The starting design is a nanobody with this sequence: EVQLVESGGGLVQPGGSLRLSCAASGFAFSFYGMSWVRQAPGKGLEWIGRISTTGRTKYNPSLQSLVTISRDNSKNTLYLQMNSLRAEDTATYYCARDKPLEGRYFDYWGQGTTVTVSS

It is modelled against the mRNA interferase MazF from Gammaproteobacteria: MSRYIPARGDIIYIDFDPAMGREIQKRRPALVVSDQLLSRLTGFVLVCPITSTIRGNNAEVAIDGDIIRGVAISIQLKSLDYRERNIEFVEKADQTVVETMSMLLQELVAV

Predicted structure:
């Protein structure tokens, strides 16, 4: 009966394909930035993909977990149907990572 | 180019304390987890511990009570505090940059600094 419902601060694996151009592709780790209630009610999750290629720029937030290490990419924020994309929980991110990404995303969309 | 330069080694008496530093340059220090590793004369490498990008530490259980790892991202510097030193702590101490994806791999190493514990 119970199915995994992604919560803010979860690090997950999820299928990003199909994707186009310079969008993140394949099955990759990602940081969940949306609230669990949003996902439960809608079937969607907002995620920032994680890559091992660290450029050190202002769009990146360092991920240095027990399992997943790299950077989460704010500008590749995506809304995905997690029920259709083979979502899998990996670990929780540190609270400071979640706060840093939230602040960055707010700046990206602020008027 | 990536550079890691350890300092602070030297001769110390048993029971003493020592603080090692590792100056990092050539990369975005705050984006990488960092480790300390040591090698006693004639022995293999021994992992001491690591500190994550957010300051979370993890230590070799056998050394946990003797060492403290810290970092100062504003100074691009990694630190190792060692207390209650004994002769078996005589070694060359290295800082290393943790490779993304797997924490047991390091992609860059310093030249090391030698600590000798002797009366």

Numbering runs sequentially along each chain, not by an antibody scheme. In CDR1, F31 lies against target I54, G56, E60, A62 and V71. CDR2 faces the target's acidic D64, D66 and D94, while CDR3 meets target S52, I54 and R69. Structures and outcomes alike are computed rather than measured, with each effect drawn from comparing predicted interfaces. Every variant is made from the template, the best design so far.

Problem. Binder R56 forms salt bridges with target D66 and D94, and binder P100 rests on target S52 and I54. How does R56->N/P100->L fare?

Solution. It is strongly disfavored by the calculation. No reliable placement emerges. Lost charge pairing or altered loop shape could be responsible.

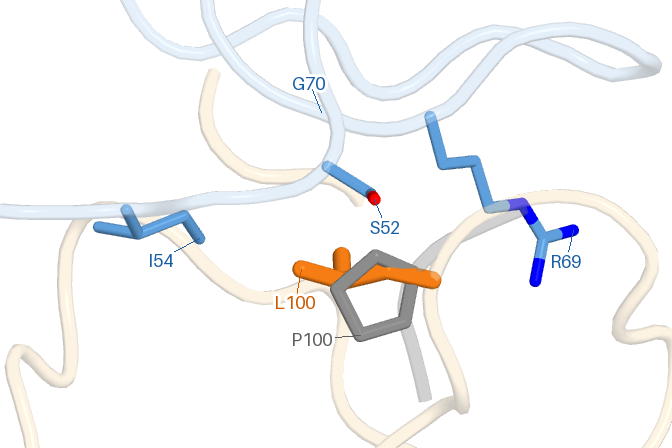
P100->L beside target S52, I54 and R69, with the old side chain gray, the new one orange and target residues blue. Here and below, any dashes link polar atoms that lie close in one sampled model; the text goes by what most predictions agree on, which may be fewer bonds.

Problem. Binder F31 covers the patch around target I54, binder S52 touches target D64, and binder D98 pairs with target R69. What follows from F31->L/S52->E/D98->R?

Solution. The calculation heavily disfavors it and cannot settle on a pose. Both new charges would face like charges, a plausible but unisolated cause.

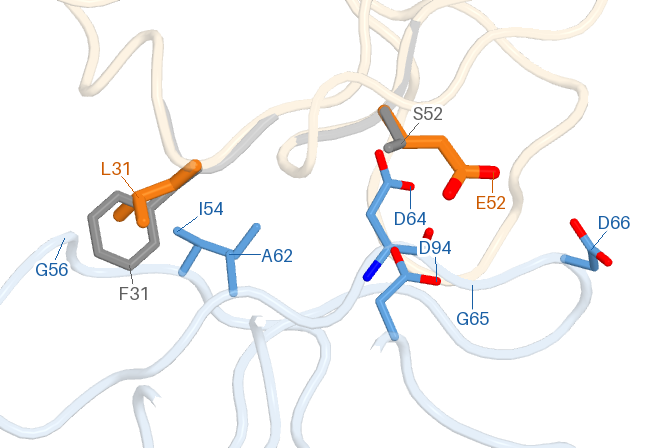
F31->L/S52->E laid onto the template's pose, near target I54, A62 and D64.

Problem. Binder L101 touches target S52 and shares a backbone hydrogen bond with target R69. What does L101->G do?

Solution. It is favored and becomes the template. G101 keeps that bond and adds another to R69, while binder E102 gains a hydrogen bond to target Y13 and contact with I68. Glycine probably lets the loop settle closer, although binder R104 now approaches the like-charged R69.

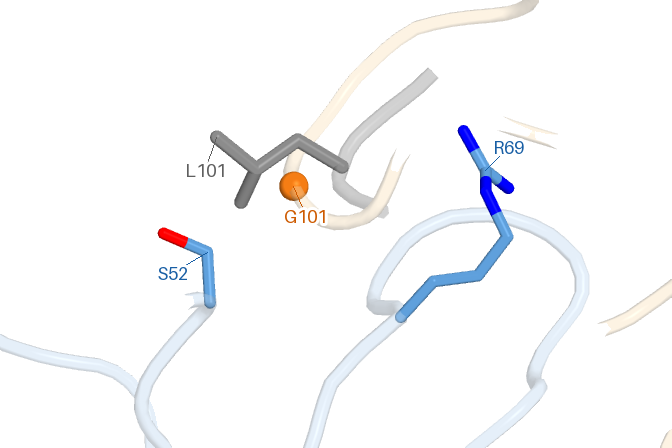
L101->G beside target S52 and R69.

Problem. Binder A28 grazes target G56, and binder P100 sits against target S52 and I54. What about A28->T/P100->L?

Solution. This variant is sharply disfavored, with no dependable pose. Both variants containing P100->L have behaved this way, suggesting that proline's rigidity matters, though neither isolates it.

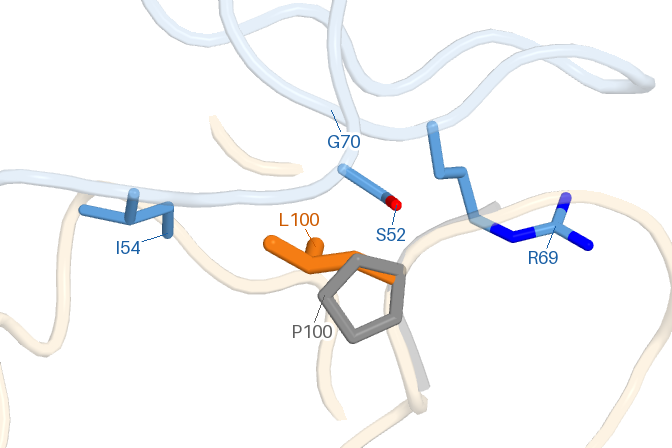
P100->L with target S52, I54 and R69.

Problem. Binder S52 lies against target D64. Does S52->T matter?

Solution. The calculation is essentially indifferent, and the template stays. Threonine keeps the contact, so its extra methyl group appears tolerated.

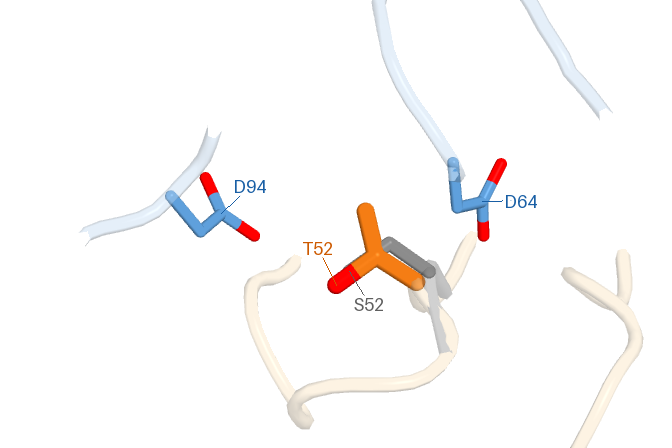
S52->T near target D64 and D94.

Problem. Binder R56 pairs with target D66 and D94, while binder K58 has no steady partner. How does R56->Y/K58->R compare?

Solution. It is disfavored. R58 pairs with D66, but Y56 only leans on D94, and binder T54 stops packing there. One new salt bridge apparently cannot replace R56's bridges and its hydrogen bond to the target D64 backbone.

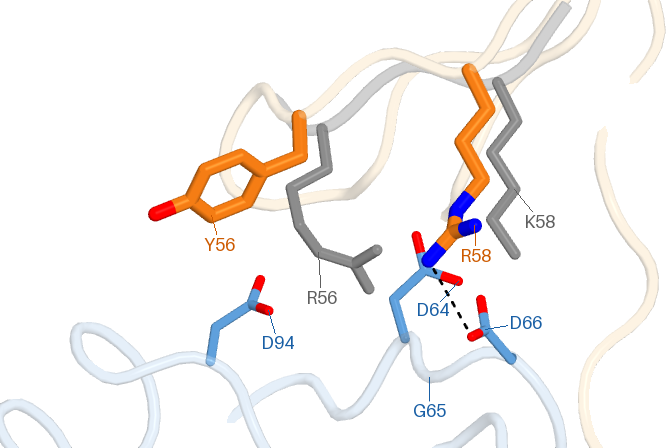
R56->Y/K58->R facing target D64, D66 and D94.

Problem. Binder R56 engages the acidic patch, E102 contacts target Y13 and I68, and binder R104 sits near target R69. What results from R56->Y/E102->T/R104->K?

Solution. The calculation strongly disfavors the combination, leaving its placement uncertain. Removing polar contacts from two loops together may be the cause.

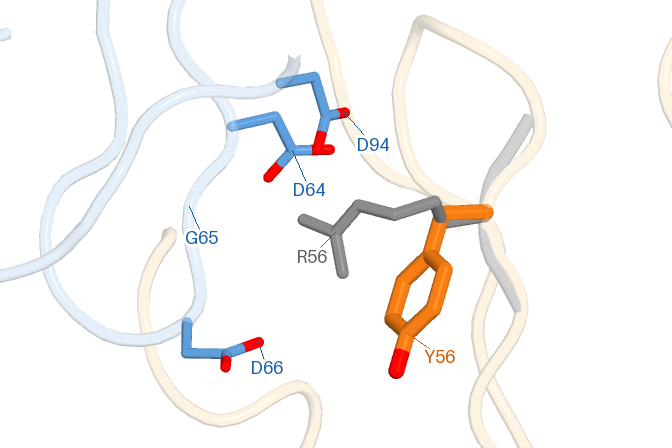
R56->Y laid onto the template's pose, near target D64, D66 and D94.

Problem. Binder G33 just reaches target D64. What is the effect of G33->S?

Solution. The substitution is disfavored. Serine still only skims D64. Binder R104 gains contact with target R69, but binder R50 loses its bridge to D64, and T54 its packing on target D94. The added side chain may displace CDR2.

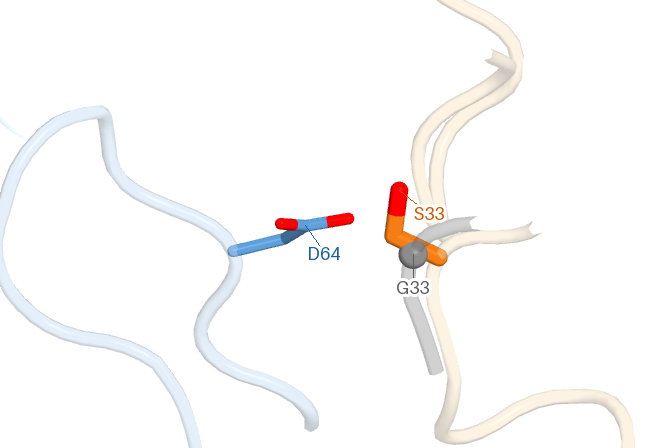
G33->S beside target D64.

Problem. Binder T54 and R56 both engage target D94, and binder E102 hydrogen-bonds to target Y13. How does T54->Y/R56->H/E102->W do?

Solution. It comes out disfavored. Y54 spreads over target A62, D94, T96 and V97, H56 hydrogen-bonds to D94, and W102 retains target I68. The broader packing seemingly fails to repay the lost salt bridges and Y13 bond.

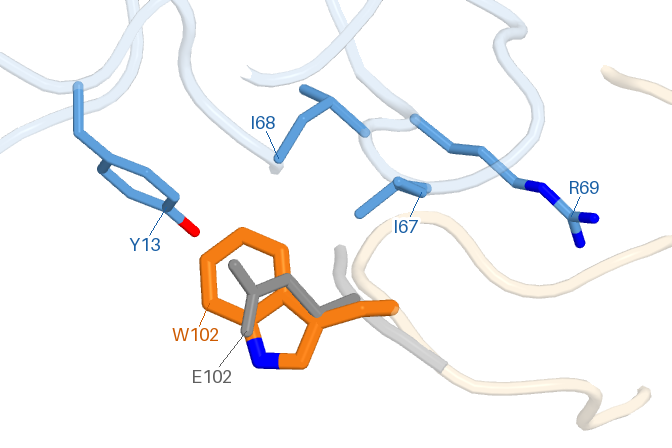
E102->W among target Y13, I67, I68 and R69.

Problem. Binder G55 has no steady target contact, and binder R104 lies near target R69. What happens with G55->D/R104->P?

Solution. The calculation favors the pair, and both carry forward. D55 finds no steady partner, P104 brushes R69, and binder G103 loses a hydrogen bond to R69. Relief of charge repulsion is a likely explanation, though neither substitution is tested alone.

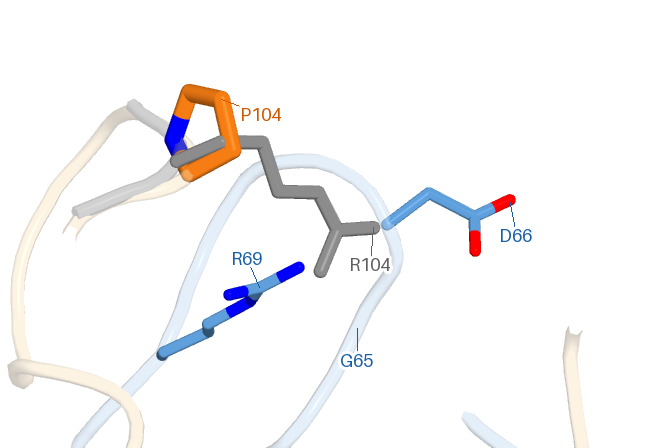
R104->P near target G65, D66 and R69.

Problem. Binder S52 touches target D64, binder D98 pairs with target R69, and binder Y105 makes no lasting contact. What does S52->T/D98->H/Y105->G bring?

Solution. It is favored, giving a new template. T52 keeps D64, while H98 and G105 hardly reach the target. The backbones of binder K99 and G103 gain hydrogen bonds to target R69 and I67, respectively. Binder R50 switches from target D64 to D66, and binder T54 loses its hydrogen bond to target D94. A reseated CDR3 may outweigh the lost R69 salt bridge, but credit belongs to the set.

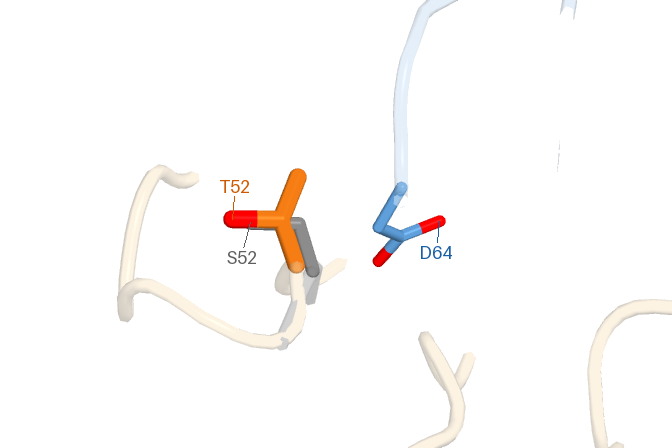
S52->T beside target D64.

Problem. Binder I51 has only marginal contact with target D64. How does I51->L fare?

Solution. The calculation disfavors it. Leucine is equally marginal, and binder T54 regains its hydrogen bond to target D94, so the contacts do not explain the result.

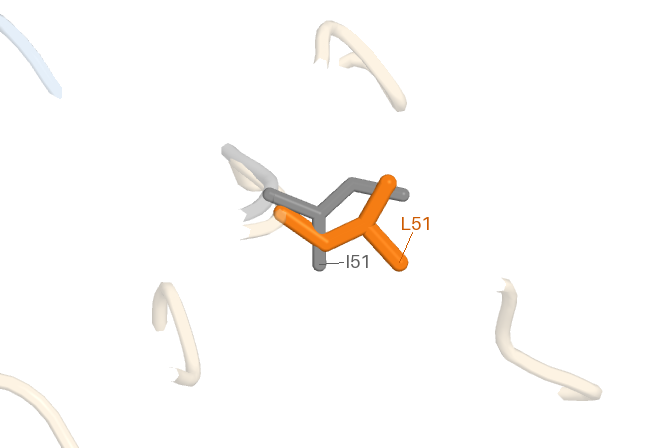
I51->L, with no target residue close enough to draw.

Problem. Starting again from binder I51, which grazes target D64, what does I51->Y do?

Solution. It too is disfavored. Tyrosine adds no contact of its own. The T54 bond returns, but binder G33 loses its backbone hydrogen bond to D64, and binder T52 its packing there. Isoleucine may support the neighboring loops' shape.

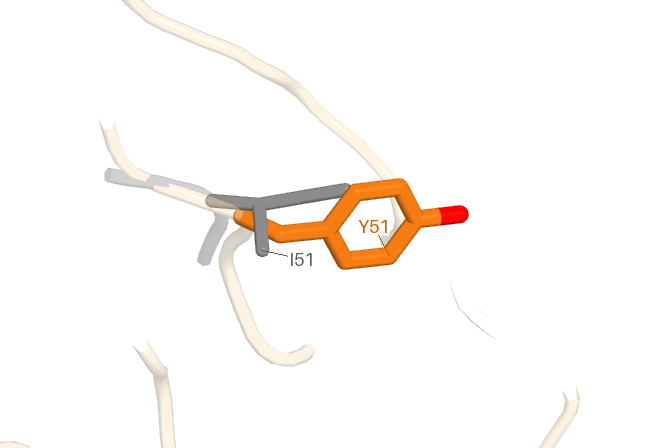
I51->Y, with no target residue within drawing range.

Problem. Binder F31 covers the patch around target I54, and binder G103 hydrogen-bonds through its backbone to target I67 and R69. What about F31->Y/G103->D?

Solution. The pair is disfavored. Y31 keeps the patch and bonds to the target N57 backbone, but D103 loses both bonds. Binder K99 also releases R69, although other CDR3 contacts form. The disturbed CDR3 backbone seems the likelier cause.

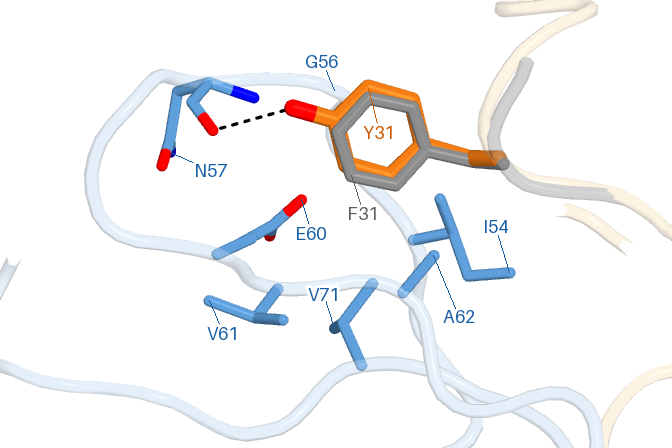
F31->Y against target I54, G56, N57, E60, A62 and V71.

Problem. Binder F31 occupies that same patch, T52 meets target D64, and binder G101 bonds to the target R69 backbone. How does F31->L/T52->S/G101->L compare?

Solution. It is disfavored by a wide margin, and no trustworthy pose results. Undoing the favored glycine probably contributes, and losing the aromatic ring may too.

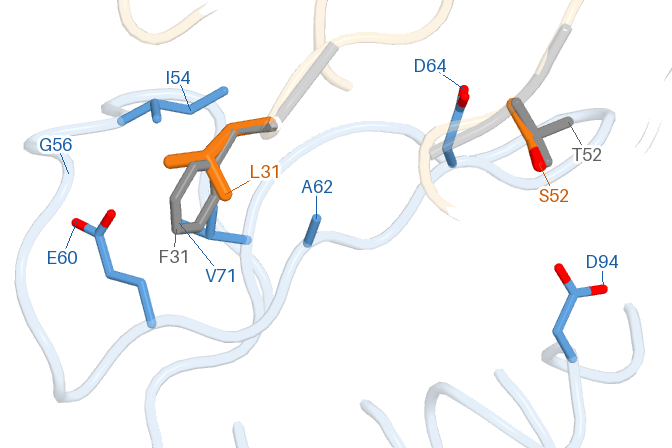
F31->L/T52->S near target I54, A62, D64 and V71.

Problem. Binder A28 skims target G56, and binder T52 rests on target D64. What follows from A28->M/T52->I?

Solution. The calculation strongly disfavors it. M28 lies on G56, I52 retains D64, and binder H98 and T54 gain contacts. However, binder R50, T53 and K99 lose polar links to target D66, D64 and R69, respectively. A larger, nonpolar residue may suit the aspartate's surroundings poorly, though M28 could contribute.

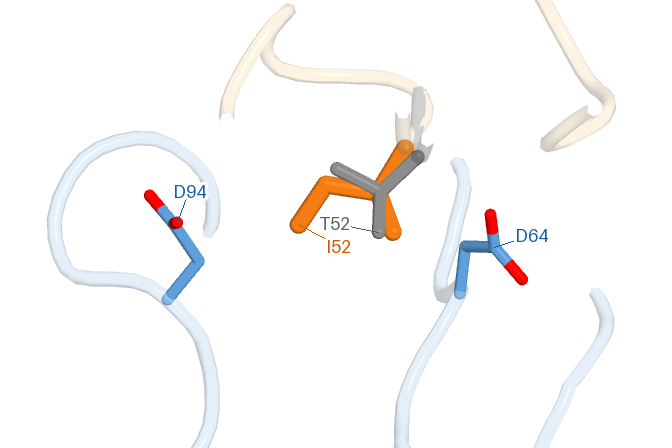
T52->I beside target D64 and D94.

Problem. The backbone of binder G103 bonds to target I67 and R69. What is the effect of G103->I?

Solution. It is heavily disfavored. I103 has no steady target contact, and gains at binder T54 and E102 do not compensate. As with aspartate, a side chain here probably prevents the backbone's close approach.

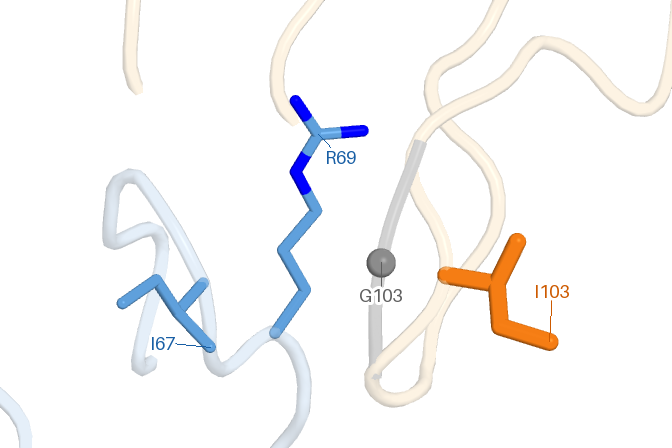
G103->I near target I67 and R69.

The best design carries S52->T/G55->D/D98->H/L101->G/R104->P/Y105->G. It is strongly favored over the start and has a confidently predicted interface: EVQLVESGGGLVQPGGSLRLSCAASGFAFSFYGMSWVRQAPGKGLEWIGRITTTDRTKYNPSLQSLVTISRDNSKNTLYLQMNSLRAEDTATYYCARHKPGEGPGFDYWGQGTTVTVSS

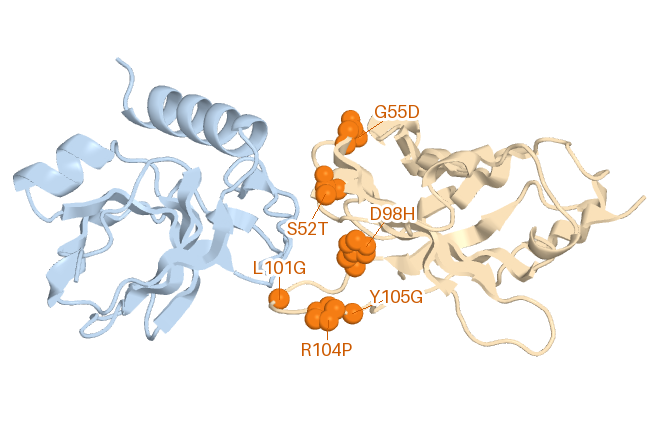
The final complex, with the target pale blue, the binder pale orange and side chains that differ from the start as orange spheres.

Against this target, the predictions favor an aromatic residue at binder position 31, covering target I54, A62 and V71, and proline at binder 100, against target S52 and I54. Opposite the target's D64, D66 and D94, they favor arginines at binder 50 and 56 and a small hydroxyl-bearing residue at 52, supported by binder G33 and I51. Evidence for positions 31, 56 and 100 comes from combined substitutions, and for 50 from contacts alone.

In CDR3, the predictions favor glycines at 101 and 103, whose backbones bond to target R69 and I67, with binder E102 reaching target Y13 and I68. They argue against side chains at those glycines, against trading CDR2's salt bridges for bulk and, more tentatively, against positive charge beside target R69.